# Mutating a nanobody against a bacterial lipocalin-like protein

The target was a lipocalin/cytosolic fatty-acid binding domain-containing protein from a Gammaproteobacteria bacterium. Its site combined a stretch of β-strands with neighbouring loops.

Target sequence: MTNLRGTWYAVGVSGDTQAGQMDETVRCKIVVSSTGAIPATGSSCYVRDYTGLSTKSIPSGSLSVSSACAVTGSLRMCQSGTCDTFRVQHAQMAKDYFTFTLVGYYLSDPDVVAFLDVVKQ

Starting nanobody: QVKLEESGGGLVQAGGSLRLSCAASERTLSNYPMAWFRQAPGAEREFVAVISSSDGFAYYADSVKGRFTISRDNAKVTVYLQMNNLKREDTAVYFCAVLRRSSNLDLLRRVLYWGQGTQVTVSS

Here is the predicted structure of the unmutated complex.
Amino acid sequence: MTNLRGTWYAVGVSGDTQAGQMDETVRCKIVVSSTGAIPATGSSCYVRDYTGLSTKSIPSGSLSVSSACAVTGSLRMCQSGTCDTFRVQHAQMAKDYFTFTLVGYYLSDPDVVAFLDVVKQ
Amino acid sequence: QVKLEESGGGLVQAGGSLRLSCAASERTLSNYPMAWFRQAPGAEREFVAVISSSDGFAYYADSVKGRFTISRDNAKVTVYLQMNNLKREDTAVYFCAVLRRSSNLDLLRRVLYWGQGTQVTVSS
Repeated sequence: MTNLRGTWYAVGVSGDTQAGQMDETVRCKIVVSSTGAIPATGSSCYVRDYTGLSTKSIPSGSLSVSSACAVTGSLRMCQSGTCDTFRVQHAQMAKDYFTFTLVGYYLSDPDVVAFLDVVKQ
Repeated sequence: QVKLEESGGGLVQAGGSLRLSCAASERTLSNYPMAWFRQAPGAEREFVAVISSSDGFAYYADSVKGRFTISRDNAKVTVYLQMNNLKREDTAVYFCAVLRRSSNLDLLRRVLYWGQGTQVTVSS
């Protein structure tokens, strides 16, 4: 099975599933090492929400893919000195091994969810 | 109409303790994160503590960590701030807040509703 090593670009939406308000747009660059770990630099997300545009760094995390092409893992995300963990809930690698889709949530509030398409550079 | 009513402020000597309470008018607010902010004279409003809608999951500003404890009673839709070992720099108006559920980690920008504030004054 191919590893996830490389640079991936993600686009999608996030928001409050309790209110039915997926009103944040998300784009990320995610660098994955040969071990599946996220290096301390190189990865970030830009989020447009009700406050305008903001940037989150991704100083750590890991992603892996199973023999059944399921993608799992988490990303540590930080902004303005406050951090949270984004956990992959469900994700599936496409047959070409260059795309996967994911649904994930934030540990600090699991009703905040993201839905992302992720494409390898 | 949403209302947040703070109570428990007052004058206290340095090293003392106070417990703030904030009651929300709407039961549905028990499903949202709630927080305390404070504003000293001439300063910008700053984050103090936040507690998730889930029991026991709390986050604190570095300046109050270990001294302040946030808690909530969802049945009463009330959030509390226990403030121990108070210092002169803790003198401020303390504001209760309800936060939007959002991925934004700038917590001040997530505030949906503010209370009117309660004064805490720490004397020597």

All structures and changes in binding here came from computation, not experiment. Numbering runs sequentially along each chain, with no antibody scheme. Every mutation was in the nanobody (the binder), and each step was built on and compared with the best design so far, the incumbent.

## Step 1: S103F

Binder S103, in CDR3, hydrogen-bonded to target E24 and K56 and lay against target Y106. With phenylalanine there, computed binding stayed level, and the starting design remained the incumbent.

The ring reached target V26, V47, M77 and F86, among others, while the backbone hydrogen bonds survived. The added hydrophobic packing may have just offset the lost hydroxyl bonds.

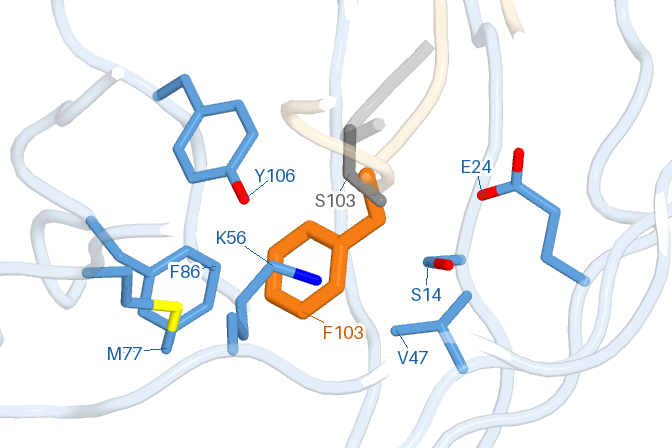
S103F with target E24, V47, K56, M77 and F86, showing the old side chain in gray, the new in orange and target residues in blue. Dashes in these pictures mark polar contacts in a single prediction; the text follows the consensus of the predictions, so the two can differ.

## Step 2: S52Y/S54N/R101K

In CDR2, binder S52 grazed target S108, and binder S54 had no lasting contact. In CDR3, R101 formed a salt bridge with target D16 and touched target Q18, D109 and V112. The triple mutant outperformed the start in silico and became the incumbent.

The tyrosine packed against target S108 and D109, the asparagine brushed target P110, and the lysine made its salt bridge with target D111. Broader CDR2 contact or a better-placed charge could explain the gain, but neither was isolated.

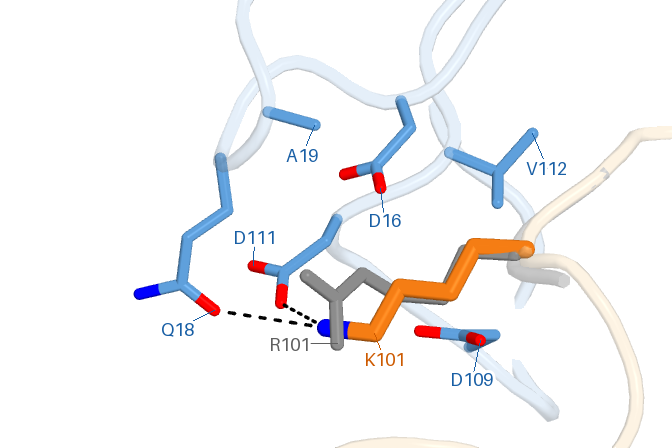
R101K beside target D16, Q18, D109 and D111.

## Step 3: S102K/S103Y/N104L

These CDR3 residues were all hydrogen-bonded: S102 to target E24, S103 to target E24 and K56, and N104 to target D49 and Q79. Computed binding dropped sharply, and the mutations were discarded.

No reliable binding pose emerged. Enlarging this compact, polar stretch plausibly crowded the site, though no single mutation could be blamed.

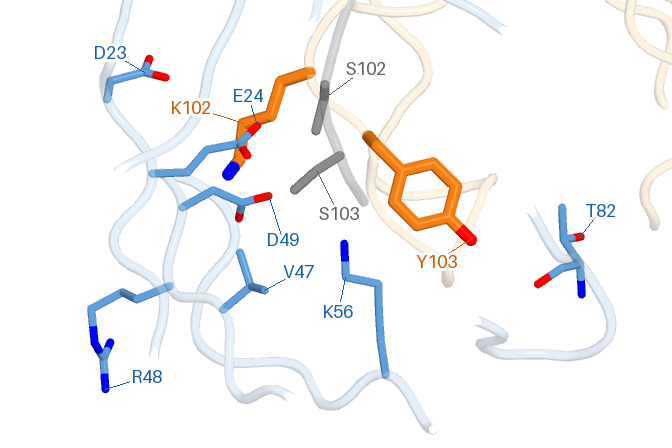
S103Y and S102K laid onto the earlier design's pose, near target E24, D49 and K56.

## Step 4: Y52L/N104Y/D106T

Binder Y52 rested on target S108 and D109. In CDR3, N104 bonded to target D49 and Q79, and D106 lay against target Q79 and S80. This variant badly underperformed in silico and was dropped.

Its placement was too uncertain to read contacts from. A bulky residue at binder position 104 was again a suspect, but so were the other mutations.

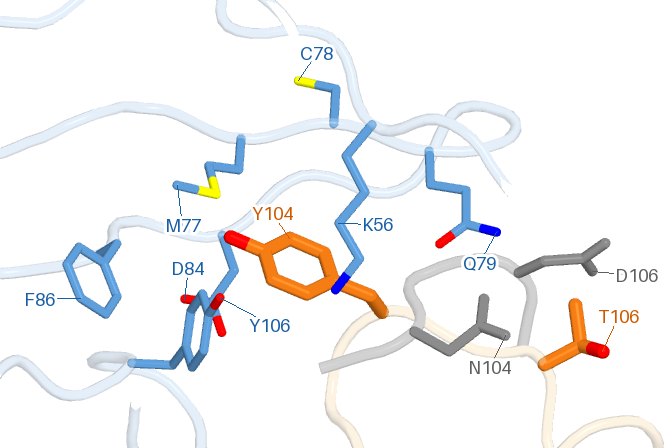
N104Y and D106T with target K56, M77, Q79 and D84.

## Step 5: N54D/L105F/L107G

Binder N54 and L107 only skimmed target P110 and T82, respectively, whereas binder L105 packed against target K56, M77, C78, C83 and their neighbours. Computed binding hardly moved, so the incumbent stood.

The phenylalanine kept the leucine's contacts and added target Y106. The aspartate remained peripheral, and the glycine made no steady contact. The patch under binder position 105 apparently accepted either hydrophobic side chain.

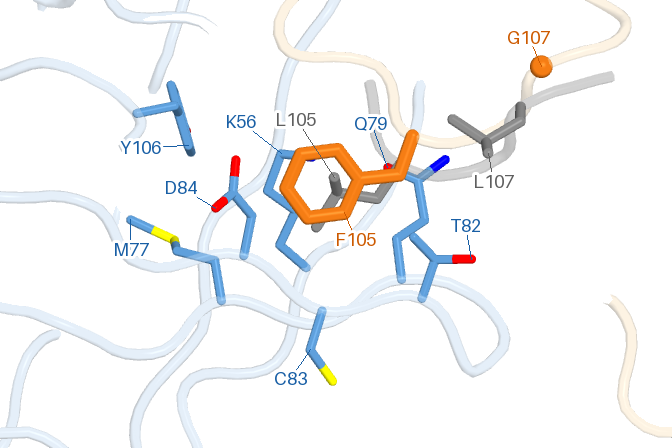
L105F and L107G near target K56, M77, T82 and Y106.

## Step 6: N104S

Binder N104 hydrogen-bonded to target D49 and Q79. When it was shortened to serine, computed binding went up, making this the new incumbent.

The serine bonded to target S54 instead. Binder R100 traded a salt bridge with target D23 for one with D49, binder S103 gained a hydrogen bond to target S14, and framework F47 met target T82. Although binder L105 lost target Q79, the smaller side chain probably let CDR3 settle more favourably.

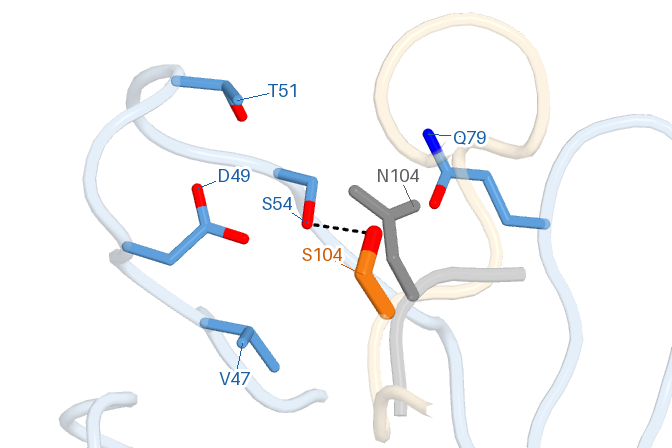
N104S among target D49, T51, S54 and Q79.

## Step 7: Y52S/S104N/D106N

Binder Y52 packed on target S108 and D109, S104 bonded to target S54, and D106 made a backbone hydrogen bond with target Q79. The variant underperformed the incumbent in silico and was set aside.

Serine 52 barely reached the target, and asparagine 106 lost the backbone bond. Asparagine 104 returned to target D49, T51 and Q79, while the contacts that binder F47, R100 and S103 had gained in step 6 vanished. That fitted a preference for serine at 104, although the other mutations may have contributed.

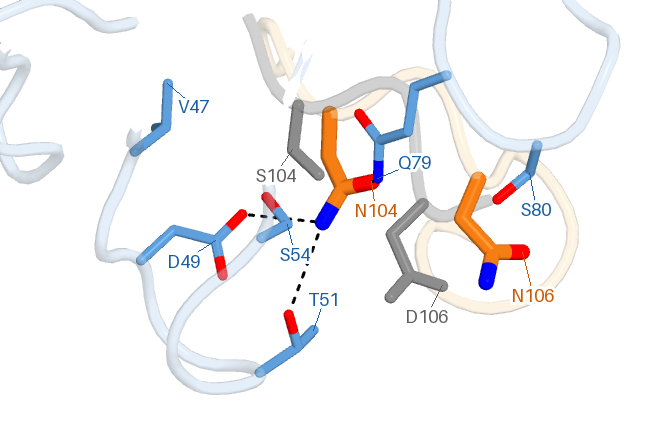
S104N and D106N near target D49, S54, Q79 and S80.

## Step 8: Y59K/S102G/S103R

Binder Y59, in CDR2, packed on target C83 and bonded to its backbone. Binder S102 bonded to target E24, and S103 to target S14, E24 and K56. Computed binding fell steeply, and nothing was kept.

The model gave no trustworthy pose. An arginine close to target K56 was a plausible cause, though this combination could not establish it.

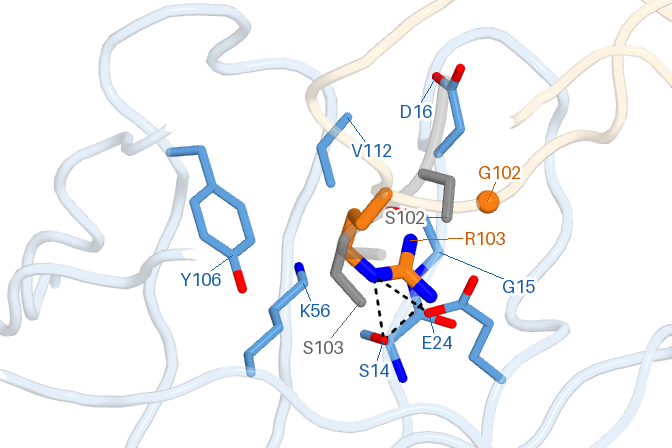
S103R and S102G with target S14, E24, K56 and Y106.

## Step 9: S102G/S103A/R109N

Both binder serines hydrogen-bonded to target E24, while R109, later in CDR3, bonded to the backbone of target T51 and L53. In silico, the variant roughly matched the incumbent, which stayed.

The glycine made only glancing contact, and the asparagine merely packed on target T51. The alanine touched target V47 and Y106 and preserved the backbone bonds to target E24 and K56. Those bonds seemed to matter more than the serine hydroxyls.

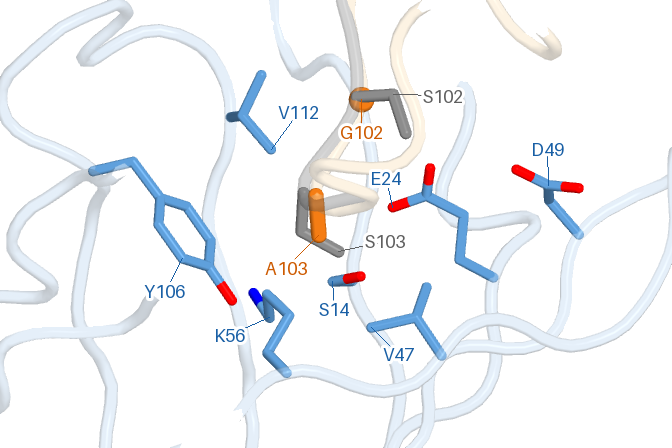
S103A and S102G beside target E24, V47, K56 and Y106.

## Step 10: K101S

Binder K101 lay against target D16 and D109 and formed a salt bridge with target D111. Serine sent computed binding far down and was rejected.

It still touched target D16 and hydrogen-bonded to target D109, but the salt bridge disappeared, as did several contacts gained in step 6. This acidic cluster probably needed a long, positive side chain, which both arginine and lysine had supplied.

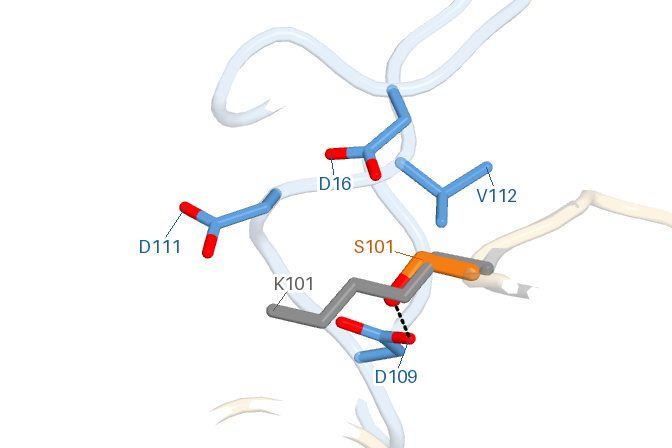
K101S facing target D16, D109 and D111.

## Step 11: Y59D

Binder Y59 touched target C83 through both packing and a hydrogen bond to its backbone. The mutation left computed binding essentially unchanged and was not adopted.

Aspartate retained the hydrogen bond without the packing, suggesting that the ring contributed little.

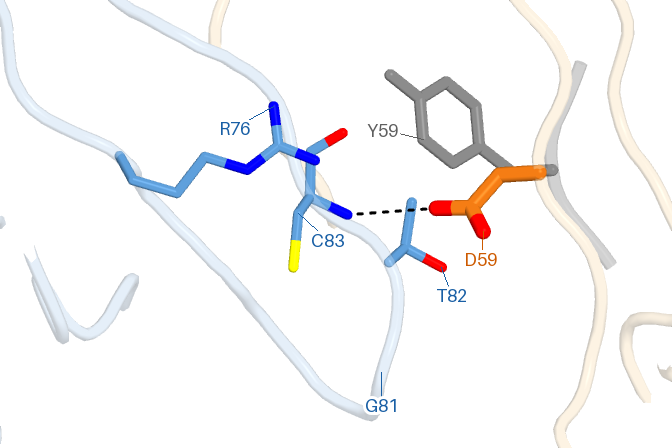
Y59D near target R76, T82 and C83.

## Step 12: S103R

Binder S103 bonded to target S14, E24 and K56 and rested on target Y106. With arginine alone substituted, the design underperformed by a wide margin in silico, so serine stayed.

No dependable pose was found. Since phenylalanine had fitted in step 1, size alone was an unlikely explanation. More likely, a positive charge suited neither the hydrophobic pocket nor nearby target K56. This mutation could by itself have accounted for step 8.

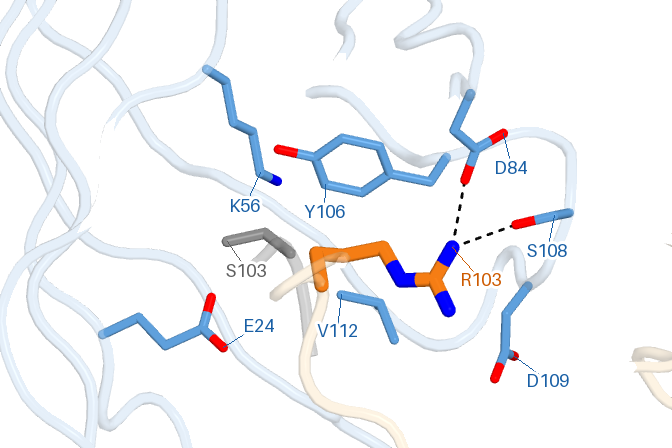
S103R with target E24, K56, D84 and Y106.

## Step 13: F57T

Binder F57, in CDR2, packed against target L107 and S108. Computed binding was about the same with threonine, and the incumbent held.

The threonine had no persistent contact, but binder N54 now packed on target P110, and binder Y59 reached target R76 and T82. These neighbours may have compensated.

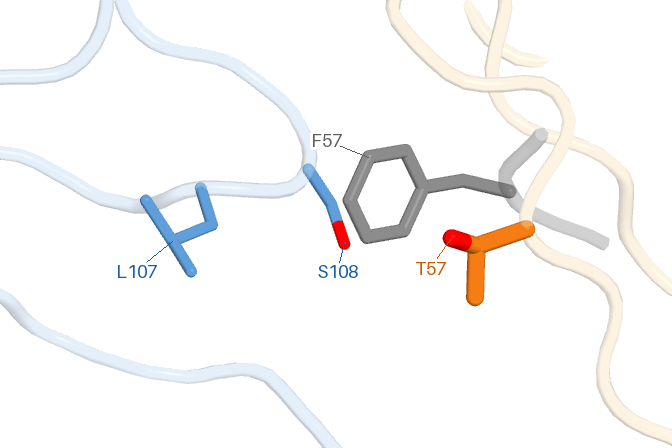
F57T beside target L107 and S108.

## Step 14: N54S/L99S/D106N

Binder N54 hydrogen-bonded to the backbone of target L107, and D106 made a backbone bond with target Q79. L99, in CDR3, had no steady target contact. Computed binding went down, and the variant was abandoned.

Serine 54 lost the hydrogen bond, asparagine 106 kept its own, and serine 99 stayed off the target. The lost bond, the removed charge or altered loop support might each have mattered; the contacts did not settle it.

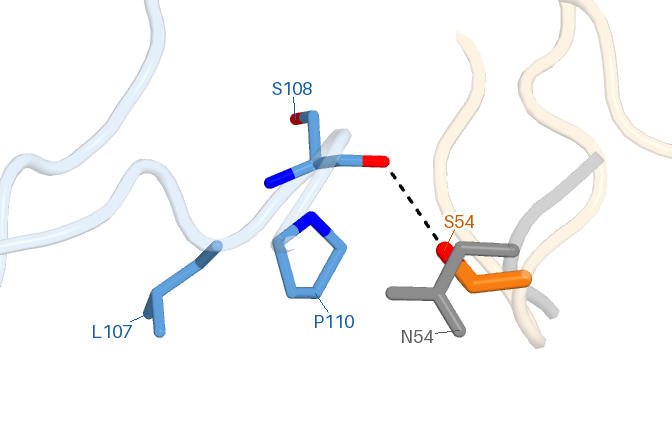
N54S near target L107, S108 and P110.

## Step 15: S102L/S103F/L105F

Binder S102 bonded to target E24, S103 to target S14, E24 and K56, and L105 packed on target K56, M77, C78 and C83. The combination heavily underperformed in silico and was not kept.

The leucine packed on target E24 and Y50 without hydrogen bonding. Phenylalanine 103 occupied the hydrophobic pocket, while phenylalanine 105 lacked the contacts with target K56 and M77 seen in step 5. The salt bridge from binder R100 to target D49 also broke. Each ring had been tolerated in an earlier background, so they may have competed for space, or the leucine may have suited its acidic neighbour poorly.

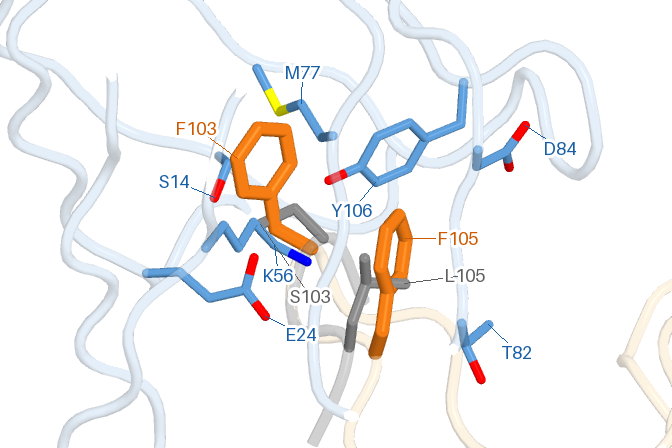
S103F and L105F among target E24, K56, M77 and Y106.

## The resulting design

The best design overall came from step 6 and carried S52Y/S54N/R101K/N104S. It far outperformed the start in silico, with a confidently predicted interface.

Final nanobody: QVKLEESGGGLVQAGGSLRLSCAASERTLSNYPMAWFRQAPGAEREFVAVIYSNDGFAYYADSVKGRFTISRDNAKVTVYLQMNNLKREDTAVYFCAVLRKSSSLDLLRRVLYWGQGTQVTVSS

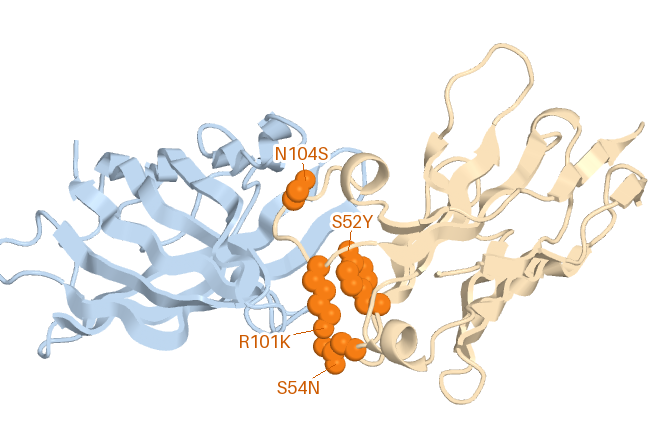
The whole final complex, with the target pale blue, the binder pale orange and side chains differing from the start as orange spheres.

## What this target wants from a binder

The predictions favored an interface led by CDR3. They called for a positive side chain at binder position 101, facing target D16, D109 and D111, and serine over asparagine at 104, beside target S54. Position 103 kept backbone bonds to target E24 and K56 with serine, alanine or phenylalanine. Small residues suited 102, and a hydrophobic one suited 105, against target M77 and C78. Binder R100 paired with target E24 and D49, though it was never varied.

In CDR2, Y52 and N54 covered the target's L107–D109 stretch, but their benefit was never isolated. The rings at binder positions 57 and 59 were each replaceable.

The clearest things to avoid, by these predictions, were removing the charge at binder position 101 and placing arginine at 103. Enlarging several residues across 102–105 at once also fared poorly, as did every combination that replaced binder D106.